The target is the UPF0122 protein C7381_104121 from Tissierellia.

Target sequence: MIEYFELGRLYDFYKELLTDRQREALDLYYNDDLTMIEIAEELGISKQAVSTNIKNGVSNLEKFEENLKLARNYYIIESAKDKLENLYNNSVKKKDLPTDVEEEIFAILSMLDEI

Starting nanobody, numbered sequentially along the chain: EVQLLESGGGLVQAGDSLRLSCAASGRTSSIPAMGWFRQAPGKEREFVAAINLSSGSTYYADSVKGRFTISRDNAKNTVYLQMNSLKPEDTAIYYCAAAYYTRSSRAGLPDVYLYWGQGTQVTVSS

A model of the two together, with the target as the first chain:
């Protein structure tokens, strides 16, 4: 399965690595739901410059994720955290595991909360 | 860096069907939406249909609802427009378009779309 991350997720992870103009254009396009003409008016630049900033911004977000994998790693960590939380909660309720194992699971969950 | 290539246009008679294809190439991994617009001579480009490539949700202009169907083949990075019960007023150049973001309320606005194909002519004779 090819994992795709929506533009908004990539933007949230990497927006501070974009140029100011790319970030401004993408924020208005994605978060404020503006068209390129509306963005051009807001920023006082041509529609072509808006299009270029959006395209270059998205290209950069994709390259950042290809190289850094912050979105992919976050997904994996959250999935692992969910599985451990389920295991811990079930074990505490049913006492299916030794106490030292339960304590180690809780410690791991505490470490993952720091991420 | 995204290129769109339309095909399938031609000359048909009123009541006929045509199927348009739009193949996307280049860096397409972040393209969540594709759509079709059309432009008759002397008129502005008008929305026809769009599809969200992640969810499969479709949007149609009122003038084509029930006659046109947009669909996708994500494995081929291709979107199709099945046009049934064609009318002379459907005569236009049909353009494929792609966007990094769209919602139903904005899917009909050309300025949401950053990439455009060269167009394919559809002519419907009476």
């Amino acid at each position: 399965m090819i994992e795709y991350f929506e533009l908004g997720r990539l933007y949230d992870f990497y927006k501070e690595l974009l140029t100011d103009r790319q970030r401004e254009a993408l924020d208005l396009y994605y978060n404020d739901d503006l068209t390129m003409i509306e963005i051009a008016e807001e920023l006082g630049i041509s529609k072509q410059a808006v299009s270029t900033n959006i395209k270059n911004g998205v290209s950069n977000l994709e390259k950042f994720e290809e190289n850094l994998k912050l979105a992919r790693n976050y997904y994996i960590i959250e999935s692992a955290k969910d599985k451990l939380e389920n295991l811990y909660n079930n074990s505490v309720k049913k006492k299916d595991l030794p106490t030292d194992v339960e304590e180690e699971i809780f410690a791991i969950l505490s470490m993952l909360d720091e991420i | 860096e995204v290129q769109l290539l339309e095909s399938g246009g031609g000359l048909v008679q009123a009541g006929d069907s045509l199927r348009l294809s739009c193949a996307a190439s280049g860096r397409t991994s972040s393209i969540p939406a594709m759509g079709w617009f059309r432009q008759a001579p002397g008129k502005e480009r008008e929305f026809v249909a769009a599809i969200n490539l992640s969810s499969g949700s479709t949007y149609y202009a009122d003038s084509v609802k029930g006659r046109f169907t947009i669909s996708r083949d994500n494995a081929k990075n291709t979107v199709y427009l099945q046009m049934n019960s064609l009318k002379p007023e459907d005569t236009a150049i049909y353009y494929c378009a792609a966007a990094y973001y769209t919602r139903s309320s904005r899917a009909g606005l050309p300025d949401v779309y950053l990439y455009w194909g060269q167009g394919t002519q559809v002519t419907v004779s009476s």

All structures and binding effects described here come from computation, not from experiment.

The first design has valine in place of Ala99, in the binder's CDR3, and ranks far lower than the starting nanobody. The alanine only grazes target Tyr29, and the variant cannot be placed reliably on the target. A branched side chain may disturb the base of the loop.

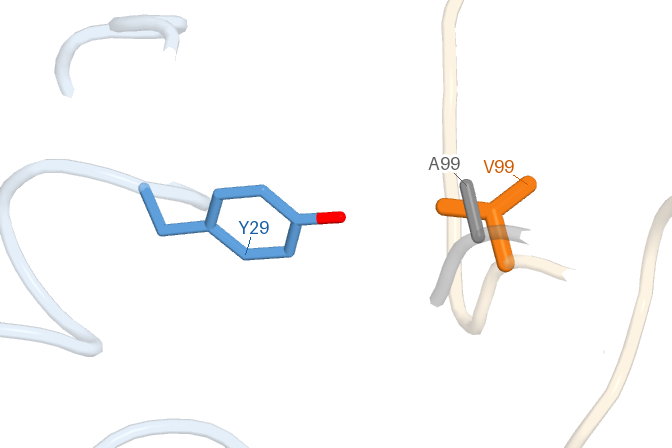
Valine in place of Ala99 beside target Tyr29, with the old side chain gray, the new one orange and target residues blue. Each close-up shows one of several predicted models, with close polar atoms joined by dashes; some don't hold up in repeat predictions, and the text doesn't count them.

With glutamate in place of Tyr100 and glycine in place of Tyr115, the design is predicted to bind far worse, and its position becomes uncertain. Tyr100 rests against target Ile54 and Val58, and Tyr115 against target Lys55. Charge on a greasy surface or the loss of either ring could be responsible.

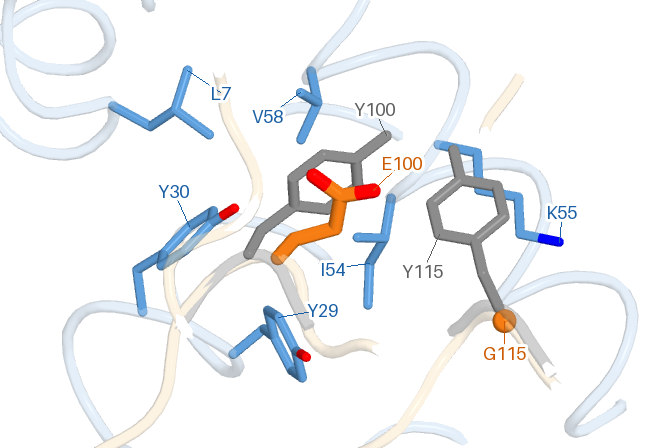
Glutamate in place of Tyr100 and glycine in place of Tyr115, near target Tyr29, Ile54, Lys55 and Val58.

Serine in place of Arg27, in CDR1, together with glutamate in place of Tyr115, is far inferior by the score. The pair removes the arginine's salt bridges to target Glu62 and Glu66 and the ring lying on target Lys55. No dependable binding mode emerges.

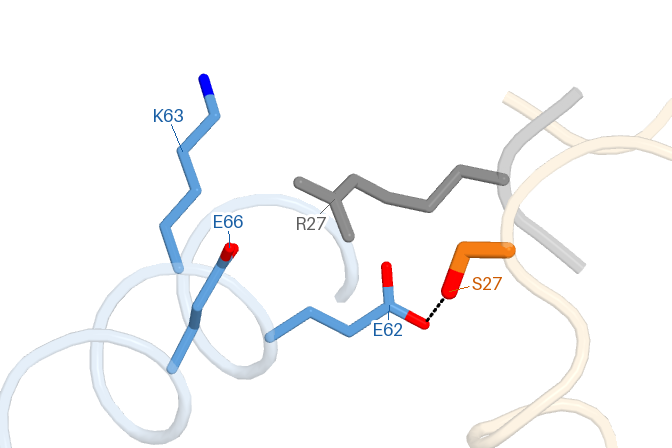
Serine in place of Arg27, near target Glu62, Lys63 and Glu66.

Proline in place of Ala99 and serine in place of Leu114 make a much poorer predicted binder, again without a settled position. Leu114 nestles among target Tyr29, Met36, Ile54 and Lys55, a largely nonpolar site that serine would fill poorly. Proline may also distort CDR3.

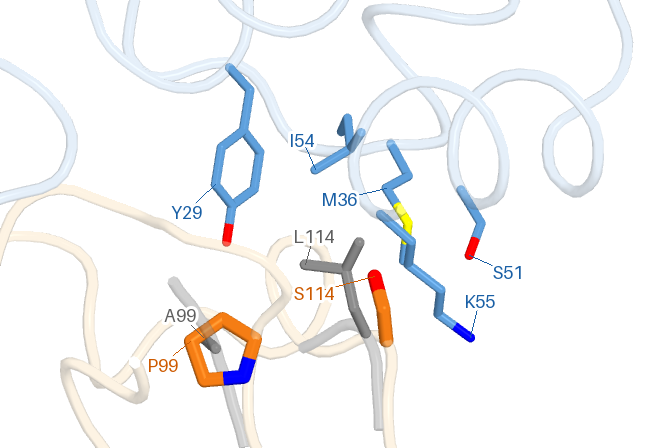
Proline in place of Ala99 and serine in place of Leu114, laid onto the incumbent's pose near target Tyr29, Met36 and Ile54.

Leucine in place of Arg27 ranks higher, and this design becomes the incumbent. The leucine makes no lasting target contact, so the salt bridges prove dispensable. Binder Thr28 gains a hydrogen bond to target Glu62, binder Ser30 loses its backbone bond to that residue, and binder Glu1 no longer sits near its like charge. The benefit seems to be indirect, perhaps from a resettling of CDR1.

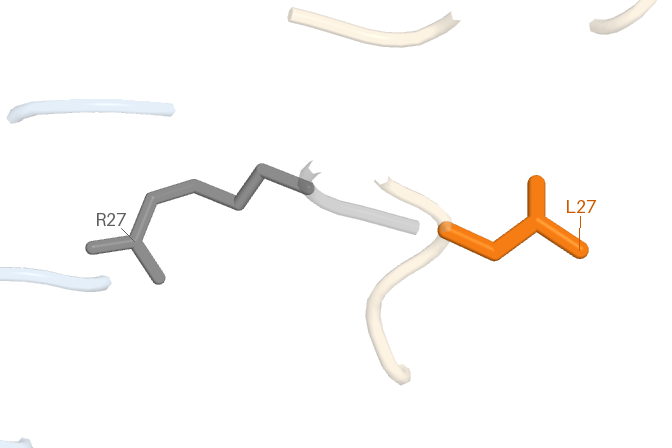
Leucine in place of Arg27, with the old binder laid onto the new pose and no target residue close enough to draw.

The next design, with valine in place of Leu109 and lysine in place of Leu114, is predicted to bind far worse than the incumbent. Its placement is unresolved. Valine shortens the side chain resting on target Thr35, while lysine brings positive charge to the nonpolar site beside target Lys55, plausibly the greater cost.

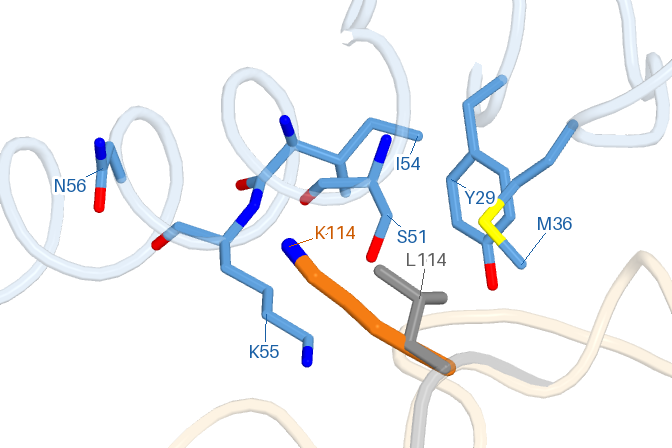
Lysine in place of Leu114, laid onto the incumbent's pose near target Tyr29, Met36, Ile54 and Lys55.

Leucine in place of the binder's Ser29 and methionine in place of Tyr101 give a far better predicted binder, which takes over as the incumbent. Where the serine meets only target Tyr4, the leucine reaches target Phe5, Leu7, Leu10 and Glu62, a mostly hydrophobic patch suited to it. Methionine trades the tyrosine's contact with target Tyr30 and backbone bond to target Tyr29 for packing along target Tyr29, Asp33 and Leu34. Binder Leu27 now meets target Tyr4, binder Ser30 pairs backbones with target Phe5, and binder Tyr100 exchanges target Ile54 and Lys55 for Leu7. This comparison cannot divide the credit between the edits.

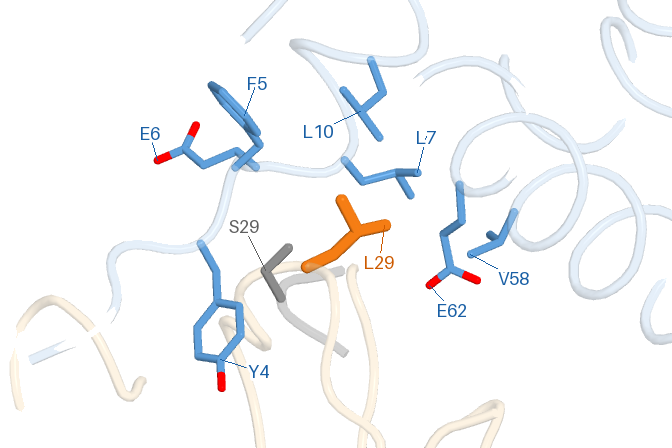
Leucine in place of Ser29, among target Tyr4, Phe5, Leu7, Leu10 and Glu62.

Asparagine in place of Arg106 with arginine in place of Tyr115 ranks much lower. Arg106 forms a salt bridge with target Glu38 and a hydrogen bond to the backbone of target Asp33, and the shorter, neutral asparagine keeps neither. Arg115 merely brushes target Lys55, whose charge it shares, and binder Leu29 slips off target Phe5.

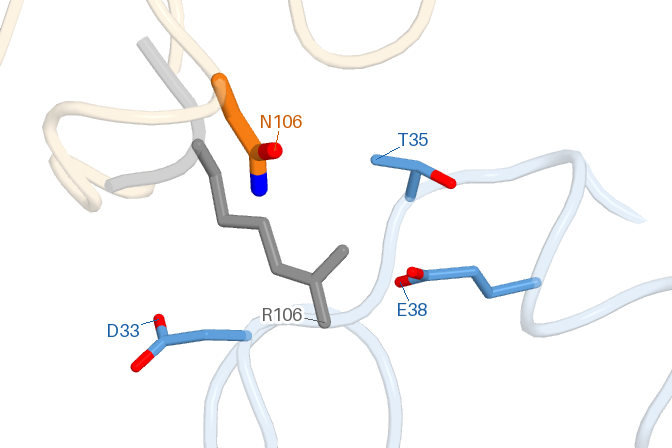
Asparagine in place of Arg106, near target Asp33, Thr35 and Glu38.

Restoring tyrosine in place of Met101 is inferior by the score. The ring keeps the contact with target Asp33 but not those with Tyr29 and Leu34. This single edit shows that methionine contributes, probably because a flexible chain follows the surface more closely.

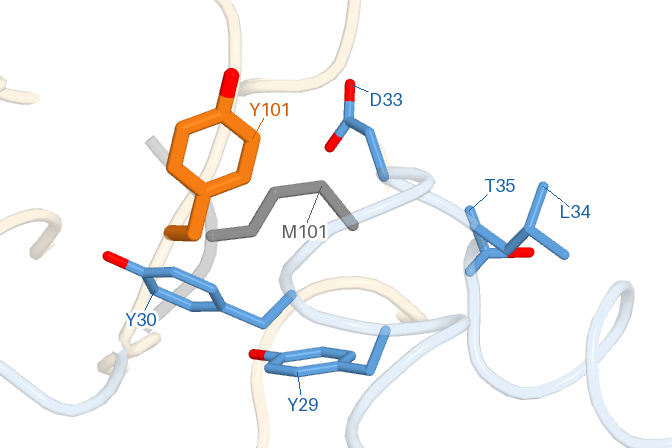
Tyrosine in place of Met101, near target Tyr29, Asp33 and Leu34.

A design with asparagine in place of Arg106 and phenylalanine in place of Leu114 is a far poorer predicted binder. The salt bridge to target Glu38 again disappears. Phenylalanine keeps the leucine's neighbors and adds target Ser51, but the backbone bond to target Lys55 goes, and binder Leu29 leaves target Phe5 and Leu7. Both designs carrying Asn106 fall sharply, which casts suspicion on that edit without isolating it.

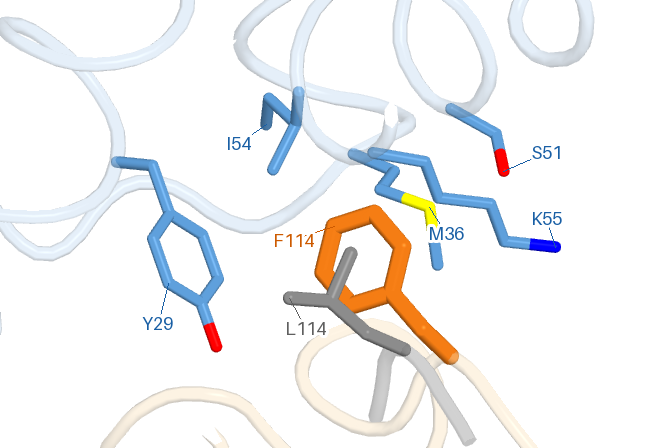
Phenylalanine in place of Leu114, among target Tyr29, Met36, Ser51, Ile54 and Lys55.

Threonine in place of Asp111 is predicted to bind much worse, and no trustworthy complex results. The aspartate forms a salt bridge with target Lys47, lies against target Ile37 and pairs backbones with target Met36. Threonine cannot supply the negative charge, which likely helps anchor this stretch of CDR3.

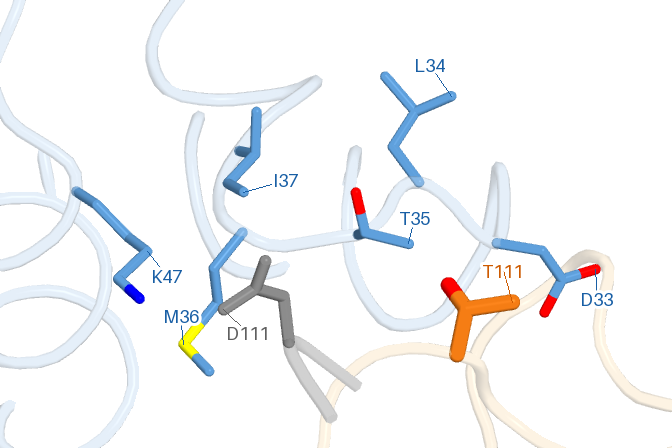
Threonine in place of Asp111, laid onto the incumbent's pose near target Met36, Ile37 and Lys47.

With alanine in place of Arg103 and valine in place of Leu114, the design ranks about level, and the incumbent stays. The arginine's salt bridge to target Asp33 is lost. Valine still touches target Tyr29, Ile54 and Lys55, though not Met36, and binder Met101 gains a backbone bond to target Tyr29. Unless the effects cancel, Arg103 adds little and a smaller aliphatic residue suffices at position 114.

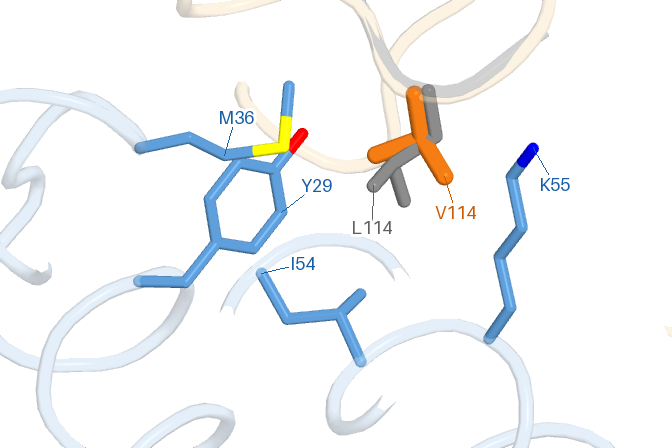
Valine in place of Leu114, near target Tyr29, Met36, Ile54 and Lys55.

Serine in place of Ala99 plus isoleucine in place of Asp111 is far inferior by the score, with no clear position on the target. Isoleucine, like threonine, forfeits the salt bridge to target Lys47. That alone might account for the fall, so the serine's effect near target Tyr29 remains unknown.

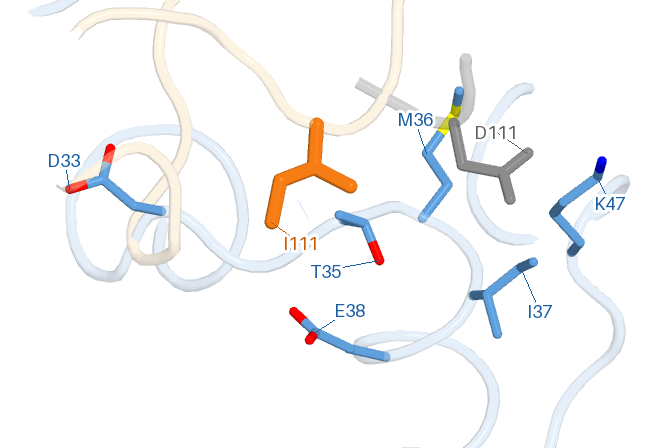
Isoleucine in place of Asp111, laid onto the incumbent's pose near target Met36, Ile37 and Lys47.

Arginine in place of Leu27 and tryptophan in place of Met101 yield a poorer predicted binder. The arginine gives up the leucine's contact with target Tyr4 without recovering its former salt bridges. Tryptophan only skims target Tyr29 and Asp33 and misses Leu34, consistent with rings fitting here less well than methionine.

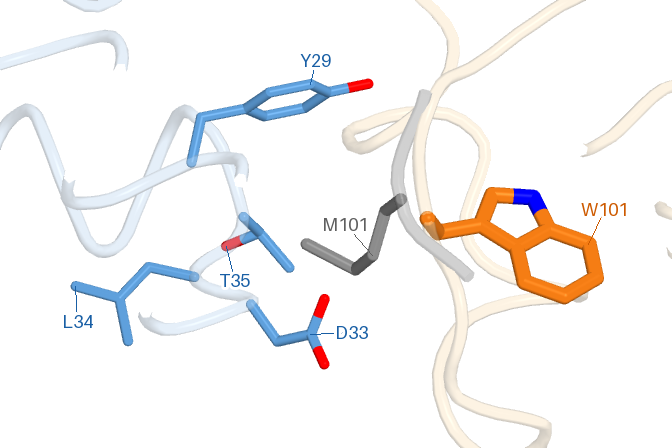
Tryptophan in place of Met101, near target Tyr29, Asp33 and Leu34.

Aspartate in place of the binder's Ser30 leaves the score essentially unchanged and is not carried forward. It retains the contact with target Tyr4 and the backbone pairing with target Phe5, and adds some packing against the latter. A main-chain bond need not depend on the side chain, which may explain the tolerance.

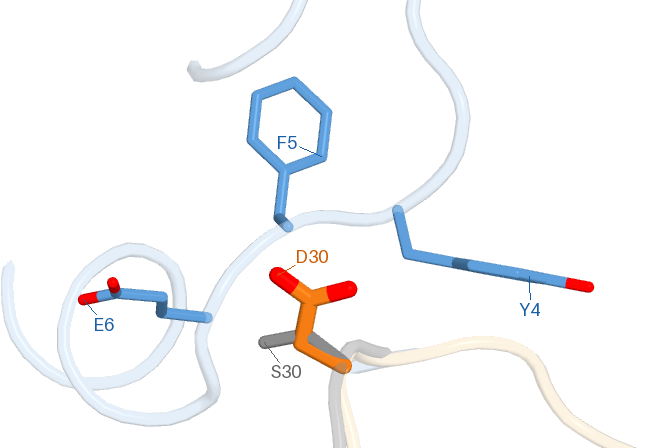
Aspartate in place of Ser30, beside target Tyr4, Phe5 and Glu6.

Isoleucine in place of Tyr100 ranks far lower. It preserves the contacts with target Leu7 and Val58 and the backbone bond to target Tyr29, but no longer reaches target Tyr30, and binder Met101 loses target Leu34. Hydrophobicity alone appears insufficient where the aromatic ring spans a broader surface.

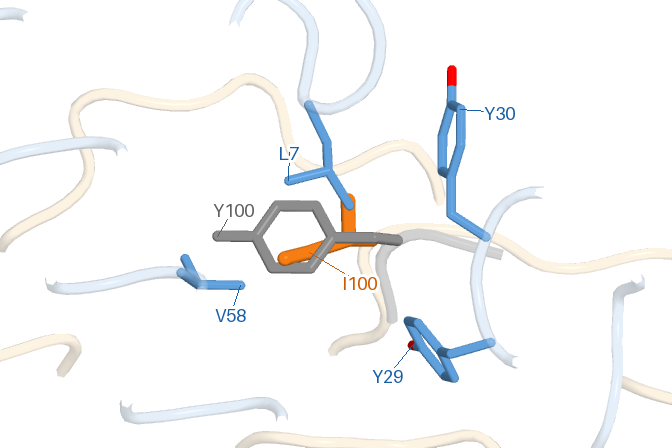
Isoleucine in place of Tyr100, among target Leu7, Tyr29, Tyr30 and Val58.

Tryptophan in place of Tyr113 and glutamate in place of Leu114 are together predicted to bind far worse, leaving the binding mode undetermined. Tyr113 makes only glancing contact with target Met36. The likelier cause is a carboxylate in the nonpolar site that Leu114 fills, although the larger ring may contribute.

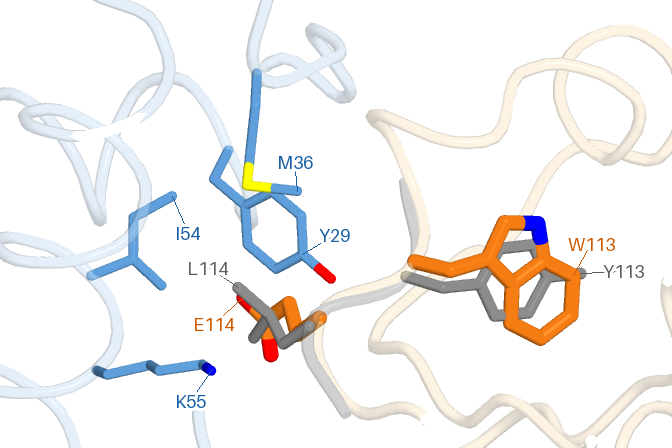
Tryptophan in place of Tyr113 and glutamate in place of Leu114, laid onto the incumbent's pose near target Tyr29, Met36, Ile54 and Lys55.

The best design overall has leucine in place of Arg27, leucine in place of Ser29 and methionine in place of Tyr101. It ranks far higher than the starting nanobody, and its interface is predicted with moderate confidence.

Final sequence: EVQLLESGGGLVQAGDSLRLSCAASGLTLSIPAMGWFRQAPGKEREFVAAINLSSGSTYYADSVKGRFTISRDNAKNTVYLQMNSLKPEDTAIYYCAAAYMTRSSRAGLPDVYLYWGQGTQVTVSS

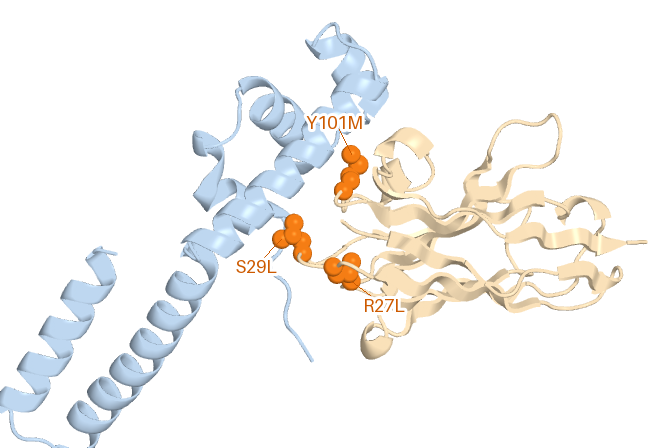
The final complex, with the target pale blue, the binder pale orange and side chains that differ from the start as orange spheres.

Against this target, the predictions favor nonpolar packing supported by well-placed charges. In CDR1, they favor leucine at position 27 and, on evidence from a paired edit, at position 29, facing target Phe5, Leu7 and Leu10. In CDR3, they favor tyrosine at 100 against target Leu7, Tyr30 and Val58, flexible methionine at 101 along target Tyr29, Asp33 and Leu34, and aspartate at 111 opposite target Lys47. Paired edits also point to keeping Arg106 for target Glu38, Tyr115 for target Lys55, and leucine or valine at 114 beside target Tyr29 and Ile54. Binder positions 30 and 103 appear more forgiving. The predictions disfavor valine at 99, isoleucine at 100, aromatic rings at 101, loss of the charge at 111, and designs with a polar or charged side chain at 114.